Engineer: The target is a bacterial TIGR02450 family Trp-rich protein: MDYKKIINSKWTAVNVKNREKHFLVVEKIKKNDPHGILVDYLQIEAVLTKNIYQIPMEQIKDKSKWIVGWKRD

The starting binder is a nanobody, numbered sequentially along its chain: QVQLQESGGGLVQAGDSLRLSCTTSGSTSSIKITGWFRQAPGEEREFGASINVYGGTDYADSVKGRFTISRDNAKNTVYLQMNSLKAEDTAVYYCAAGENPYLLTENGYEYWGQGTQVTVSS

The predicted pose of the binder on its target:
């Protein structure tokens, strides 16, 4: 996936919690991680609940946790 | 379940410092993020600061550089050090906790304290 176009991309959580299955990337920011290293973070919005999470961008690349697109089942 | 208890609020003058404490008890292993929110009279509650189990912190722009959030795991306590206090910092401060370490939005915080009053006189 071309991560330069990640804003507005659609994702499915592999492990669904709080009925939050489908997510939309709403923003990308640079922020220091807990070790002081500047990294990319994504703000992702759960479609059902509207909760927003700020995750390290590398986490969305983990195929055990995230699938590109809004998938059924 | 999880219980949160805030302490350290009070009346101070502008320019003063104050440290709030939030102590958690109960089934605390599920807690992955702790945050401070505040609500001035007649206003909506707003985010102040958060710290997660990985040490990641976040701050509202209005408090960045003046407030510092920290955690003492041995005491199950999260602190909010508030420096250079201003009259607009006057609010009830709420401690809140959630089970997702990456949470940004108030709606996802599952556990809430009763709040502690901070009043900053000019």
């Amino acid at each position: 996936m071309d991560y330069k176009k990640i804003i507005n991309s659609k994702w499915t959580a592999v492990n669904v919690k709080n009925r939050e299955k489908h997510f939309l990337v709403v923003e990308k920011i640079k922020k220091n991680d807990p070790h002081g290293i500047l990294v990319d973070y994504l703000q992702i919005e759960a479609v059902l609940t509207k909760n927003i999470y700020q995750i390290p961008m590398e986490q969305i690349k983990d195929k055990s946790k995230w699938i590109v697109g809004w998938k059924r089942d | 379940q999880v219980q949160l208890q805030e302490s350290g609020g009070g009346l101070v003058q502008a320019g003063d410092s104050l440290r709030l404490s939030c102590t958690t008890s109960g089934s605390t292993s599920s807690i992955k993020i702790t945050g401070w929110f505040r609500q001035a009279p007649g206003e909506e509650r707003e985010f102040g600061a958060s710290i997660n189990v990985y040490g990641g912190t976040d701050y509202a722009d209005s408090v960045k550089g003046r407030f510092t959030i920290s955690r003492d795991n041995a005491k199950n306590t999260v602190y909010l050090q508030m420096n250079s206090l201003k009259a607009e910092d006057t609010a009830v401060y709420y401690c809140a906790a959630g089970e997702n370490p990456y949470l940004l939005t108030e709606n996802g915080y599952e556990y809430w304290g009763q709040g502690t009053q901070v009043t900053v006189s000019s």

Analyst: Every structure and binding outcome here is computed, not measured.

Engineer: If we mutate the binder's Tyr54 to Gly, does it hold the target any differently?

Analyst: Yes, its predicted hold weakens. Tyr54, in CDR2, only grazes the target's Pro34, yet the mutant has no reliable pose. So small a contact hardly explains that; glycine may loosen the loop. We keep tyrosine.

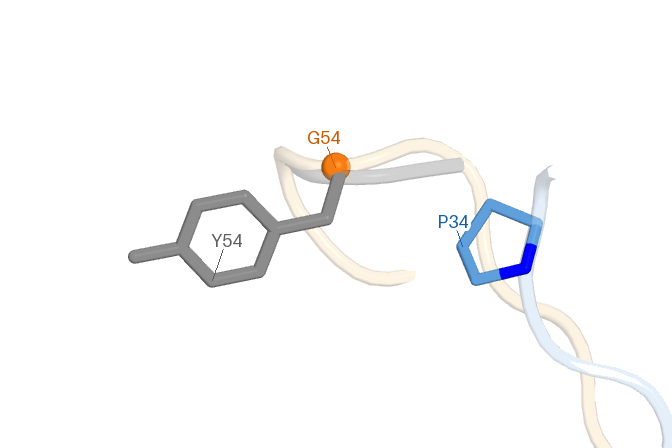
Tyr54 to Gly on the earlier pose near target Pro34, with the old side chain gray, the new orange and the target blue. Dashes in these pictures mark polar contacts in a single prediction; a bond that most other predictions lack is treated as absent in the text.

Engineer: How would binding shift with Leu103 to Val?

Analyst: It would probably strengthen greatly, and this mutant becomes the working design. Both residues pack against the target's Tyr53, so the contacts don't explain the gain. Perhaps the shorter, beta-branched valine steadies CDR3 beside the target strand.

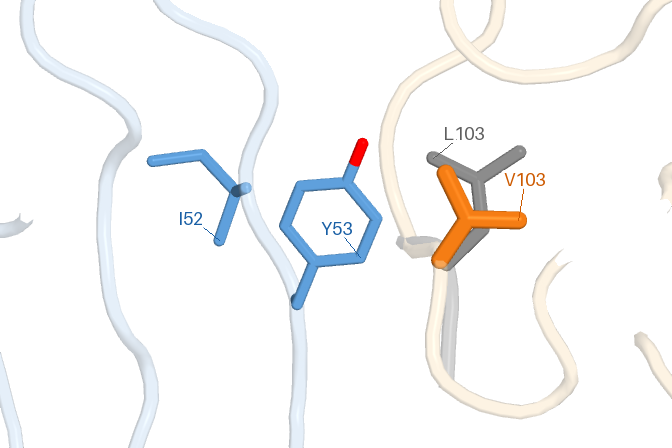
Leu103 to Val beside target Ile52 and Tyr53.

Engineer: Does Leu104 to Phe reduce affinity?

Analyst: Yes, predicted affinity falls sharply. This CDR3 leucine rests against the target's Gln43, Ile52 and Gln54, and pairs backbone to backbone with Ile52. Phenylalanine yields no credible pose, suggesting a ring fits poorly here. Leucine stays.

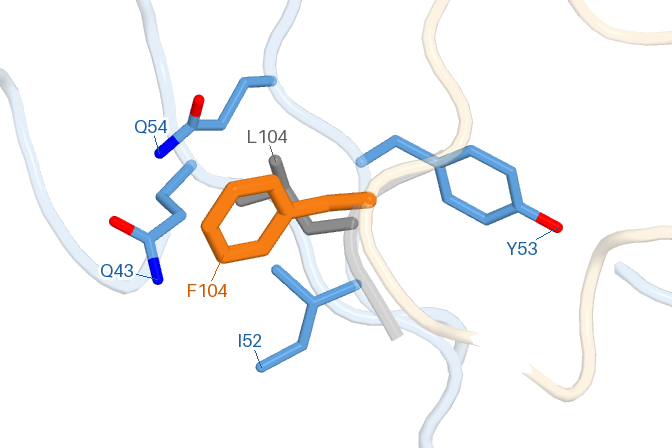
Leu104 to Phe among target Gln43, Ile52, Tyr53 and Gln54.

Engineer: Describe how a mutant with Gly55 to Ala, Val103 to Asp and Gly108 to Ser compares with the working design.

Analyst: It is predicted to bind far more weakly, with no dependable pose, so we drop it. The glycines only brush the target, Gly55 at Pro34 and Gly108 at Asn51. Putting a charge where valine meets the target's Tyr53 is a plausible cause, but it isn't isolated.

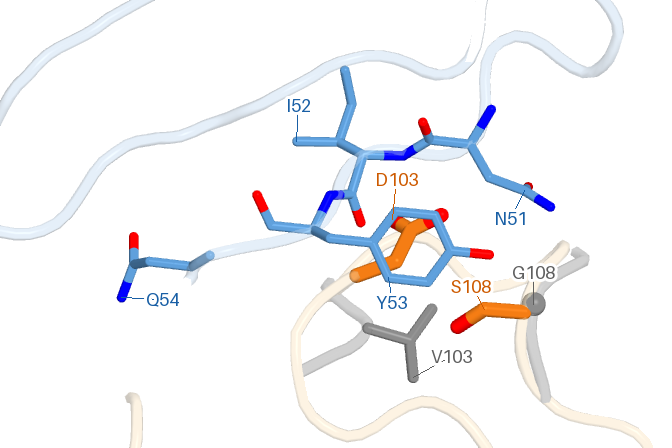
Val103 to Asp and Gly108 to Ser on the earlier pose, near target Asn51, Ile52, Tyr53 and Gln54.

Engineer: Suppose the working design acquires Thr28 to Ile, Gly56 to Val and Asn107 to Gly. Which way does binding move?

Analyst: Upward, most likely, and all three carry forward. Position 28, in CDR1, has no stable contact either way. Val56 packs on the target's Pro34, which glycine only skimmed. The backbones of Gly107 and Gly108 now hydrogen-bond to the target's Asn51, while the binder's Thr105 loses its bond there. Added packing and a more pliable CDR3 could each help.

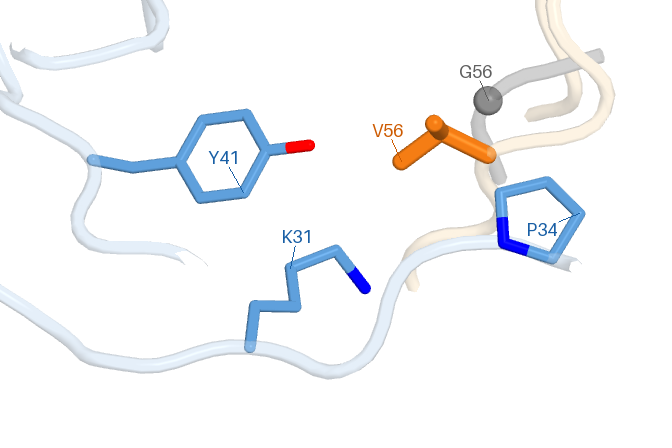
Gly56 to Val near target Lys31, Pro34 and Tyr41.

Engineer: With Val56 to Ile and Thr105 to Asp, does the grip change?

Analyst: Yes, the modelled grip is much weaker and the pose uncertain, so neither stays. Val56 sits on the target's Pro34, while Thr105 packs on the target's Ile52 and bonds to its backbone. Aspartate lacks threonine's hydroxyl and methyl, which may matter, though the larger isoleucine could contribute.

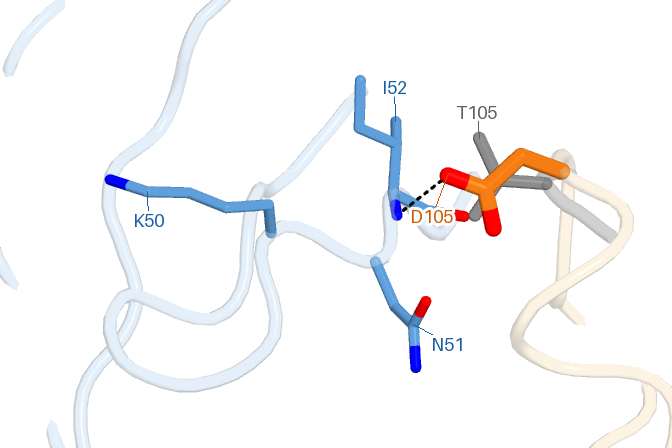
Thr105 to Asp beside target Lys50, Asn51 and Ile52.

Engineer: What would Tyr54 to Phe do to binding?

Analyst: It would probably not shift. Either ring just brushes the target's Pro34, so the hydroxyl seems dispensable. The working design keeps tyrosine.

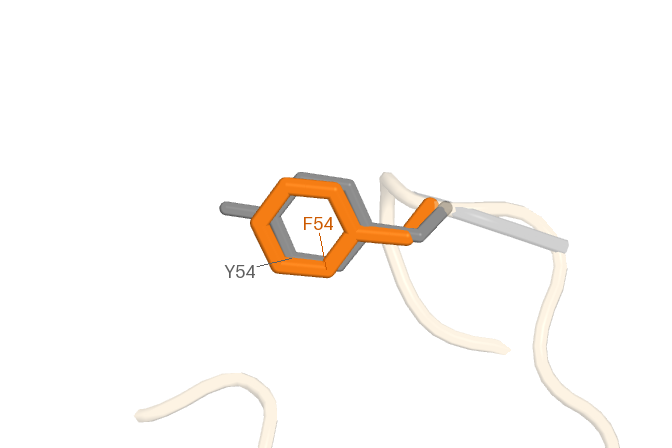
Tyr54 to Phe, with no target residue near enough to draw.

Engineer: Do Asp58 to Leu and Val103 to Ile lower affinity?

Analyst: Yes, steeply in the prediction, and we discard both. Asp58, in CDR2, forms a salt bridge with the target's Lys31 and a hydrogen bond with its Gln54; Val103 leans on its Tyr53. The mutant has no trustworthy pose. Leucine can make neither polar interaction, so it is the likelier cause.

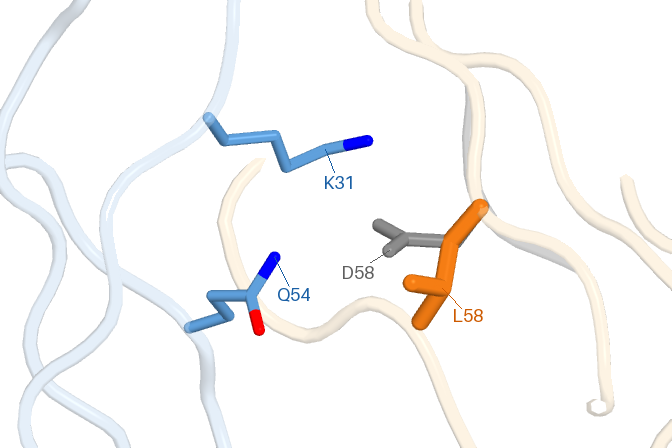
Asp58 to Leu on the earlier pose, near target Lys31 and Gln54.

Engineer: How does a mutant with Lys32 to Gln and Asp58 to Asn compare?

Analyst: It is predicted to bind more tightly and becomes the working design. Position 32, in CDR1, makes no lasting contact before or after. Asn58 hydrogen-bonds to the target's Lys31 and Gln54, so the salt bridge appears unnecessary. The binder's Tyr102 and Leu104 gain packing on the target's Tyr53, and Thr105 regains its bond to Asn51. Neither mutation can take sole credit.

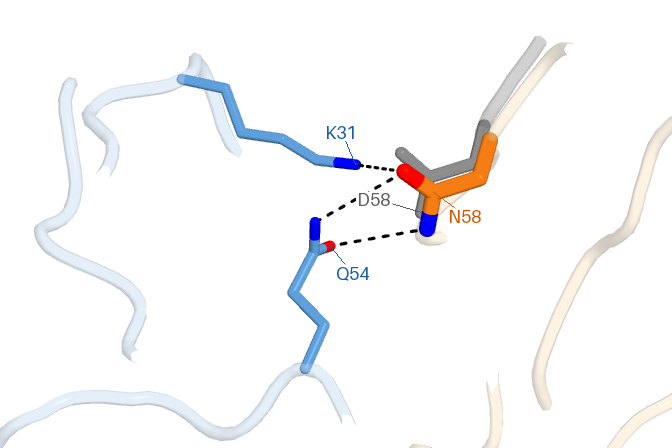
Asp58 to Asn beside target Lys31 and Gln54.

Engineer: If the working design takes Gly108 to Leu, where does binding go?

Analyst: Downward, most likely, so glycine stays. Leucine packs on the target's Asn51 and Tyr53, where glycine only grazes Asn51. But the binder's Asn100 leaves Tyr53, Val56 moves from the target's Pro34 to Tyr41, and Thr105 trades its Asn51 hydrogen bond for packing there and backbone pairing with Ile52. The added bulk seems to displace more useful contacts than it creates.

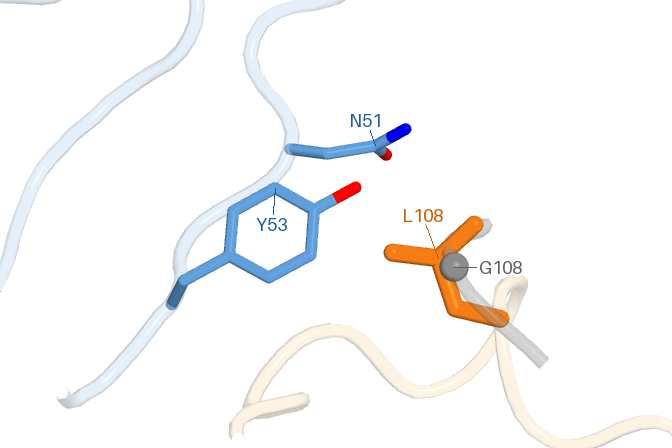
Gly108 to Leu beside target Asn51 and Tyr53.

Engineer: If we swap in Val103 to Ile and Gly107 to Ala, is the hold any different?

Analyst: Not really; it is predicted to be about the same, and we adopt neither. Ile103 keeps the target's Tyr53 and reaches Asn51, which Thr105 now packs against too. Position 107 only skims Asn51 either way. Isoleucine's tolerance here points toward Leu58 as the earlier problem, although the background differs.

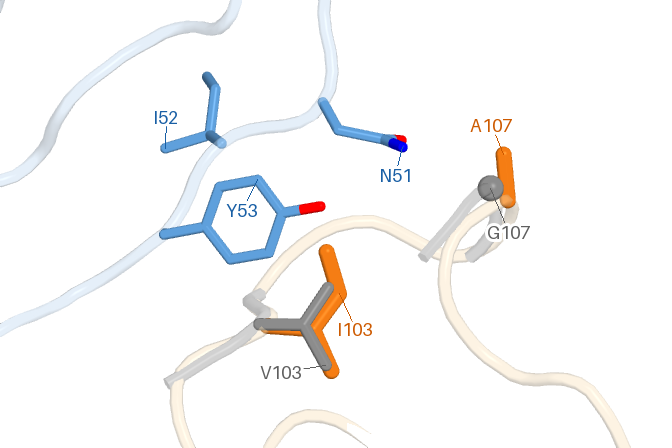
Val103 to Ile and Gly107 to Ala near target Asn51, Ile52 and Tyr53.

Engineer: How would binding respond to Gly55 to Val with Tyr102 to Trp?

Analyst: It would probably stay level, leaving the working design unchanged. Val55 turns a glancing contact with the target's Pro34 into packing. Trp102, in CDR3, keeps tyrosine's backbone pairing with the target's Gln54 and its packing on Gln54, Ile55 and Pro56, but both it and Leu104 lose Tyr53. Gains and losses may cancel.

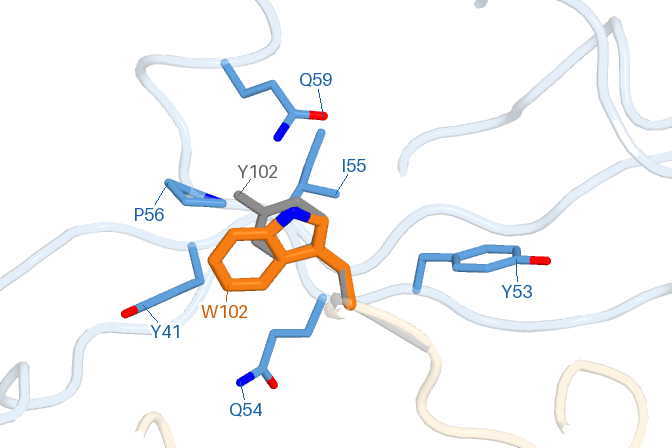
Tyr102 to Trp among target Tyr41, Tyr53, Gln54, Ile55, Pro56 and Gln59.

Engineer: Does Leu104 to Tyr cost affinity?

Analyst: Yes, a great deal by prediction, so leucine remains. Tyrosine keeps the contacts with the target's Ile52, Tyr53 and Gln54 but loses Gln43. Elsewhere, Thr57 loses its bond to the target's Lys31, Asn58 its bond to Gln54, and Tyr102 its packing on Tyr53. New bonds from Thr105 to the target's Ile52 and Glu110 to its Asn18 apparently cannot compensate. As with phenylalanine, the ring seems a poor fit.

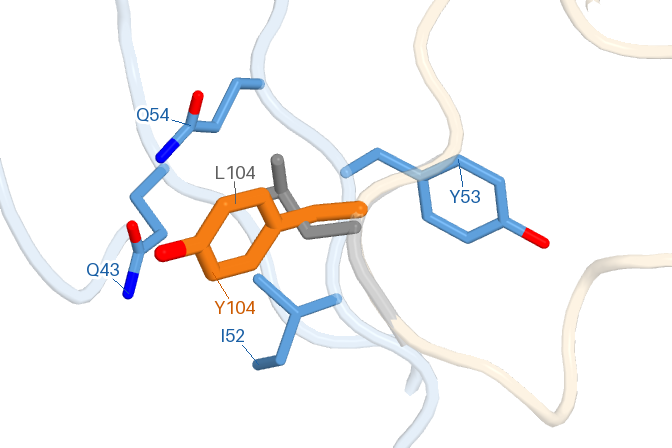
Leu104 to Tyr among target Gln43, Ile52, Tyr53 and Gln54.

Engineer: Describe the mutant with Glu99 to Ala, Leu104 to Thr and Glu110 to Pro.

Analyst: Its computed binding is far weaker, without a convincing pose, and we set it aside. In CDR3, Glu99 has no steady contact and Glu110 only grazes the target's Asn18. Small, polar threonine may not replace leucine's broad packing, though proline could also distort the loop.

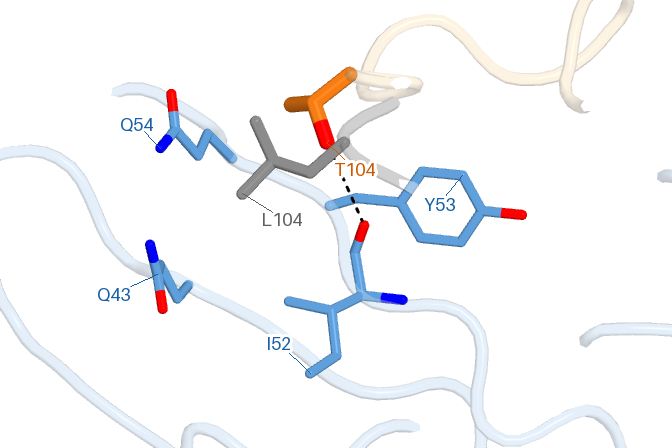
Leu104 to Thr among target Gln43, Ile52, Tyr53 and Gln54.

Engineer: Given Glu99 to Thr, which direction would binding take?

Analyst: Probably neither; it stays flat. Neither residue touches the target consistently, so this charge seems unimportant. We keep glutamate.

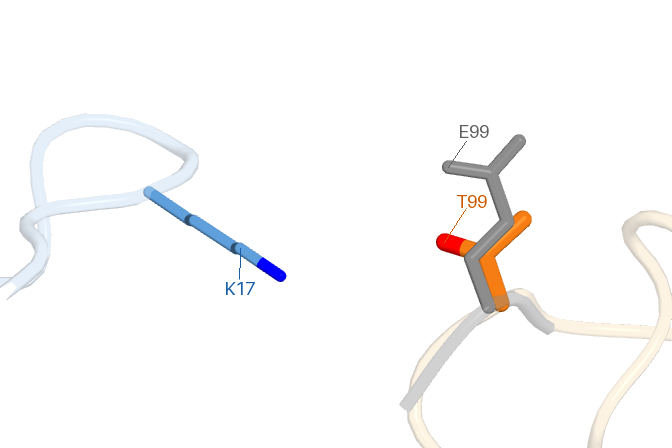
Glu99 to Thr near target Lys17.

Engineer: Do Asn58 to Arg and Tyr102 to Ala alter the hold?

Analyst: Yes, the predicted hold drops drastically and no firm pose emerges, so both are dropped. Arginine brings a long, positive side chain to where asparagine bonds with the target's Lys31 and Gln54. Alanine removes the ring lying along the target's Tyr53 through Pro56. Either could be responsible.

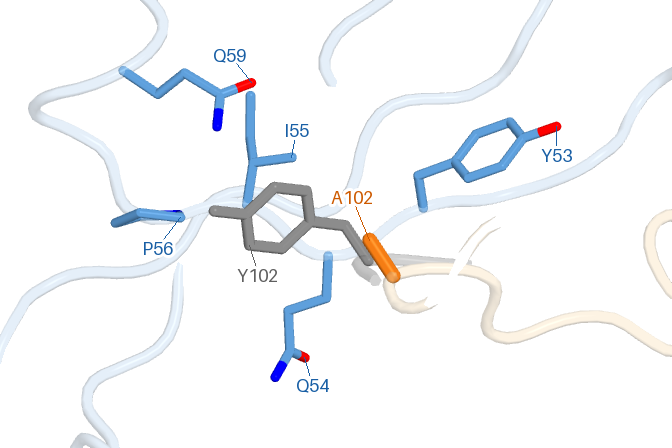
Tyr102 to Ala beside target Tyr53, Gln54, Ile55, Pro56 and Gln59.

Engineer: How would binding shift with Tyr54 to Trp and Tyr102 to Thr?

Analyst: It would likely weaken greatly, and we keep neither. Trp54 only brushes the target's Pro34, as tyrosine does. Thr102 retains backbone pairing with the target's Gln54 and packing on Gln54 and Ile55, but loses Tyr53 and Pro56. That suggests position 102 needs a large side chain, though Trp54 may share the blame.

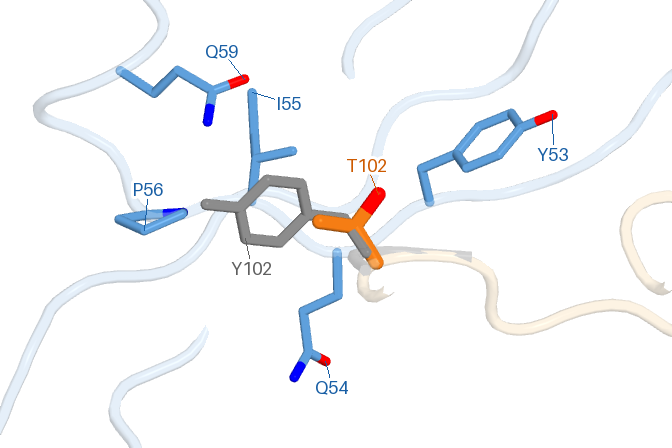
Tyr102 to Thr beside target Tyr53, Gln54, Ile55, Pro56 and Gln59.

Engineer: Which design is best overall?

Analyst: The one carrying Thr28 to Ile, Lys32 to Gln, Gly56 to Val, Asp58 to Asn, Leu103 to Val and Asn107 to Gly. It is predicted to bind far better than the start, with a moderately confident interface: QVQLQESGGGLVQAGDSLRLSCTTSGSISSIQITGWFRQAPGEEREFGASINVYGVTNYADSVKGRFTISRDNAKNTVYLQMNSLKAEDTAVYYCAAGENPYVLTEGGYEYWGQGTQVTVSS

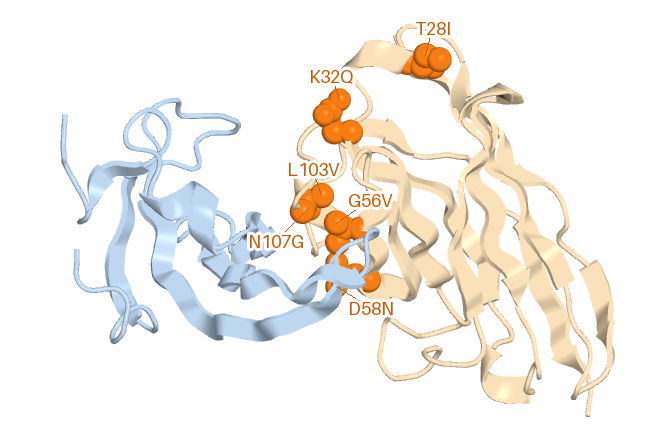
The final complex, with the target pale blue, the binder pale orange and the changed side chains as orange spheres.

Engineer: What does this target want from a binder?

Analyst: The predictions favor a CDR3 lying along the target's Asn51 to Pro56, with backbone pairing from binder position 102 to Gln54 and from 104 to Ile52. They favor a large aromatic at 102, valine or perhaps isoleucine at 103, and leucine at 104, with Asn100 also resting on the target's Tyr53. Threonine at 105 supplies both packing and hydrogen bonds.

In CDR2, the favored arrangement is Val56 on the target's Pro34, Thr57's backbone bonded to Lys31, and a short polar residue at 58 reaching Lys31 and Gln54.

The predictions disfavor rings at 104, leucine at 108 and glycine at 54. Less certainly, since these come only in combinations, they disfavor aspartate at 103 or 105, leucine or arginine at 58, and small residues at 102 or 104.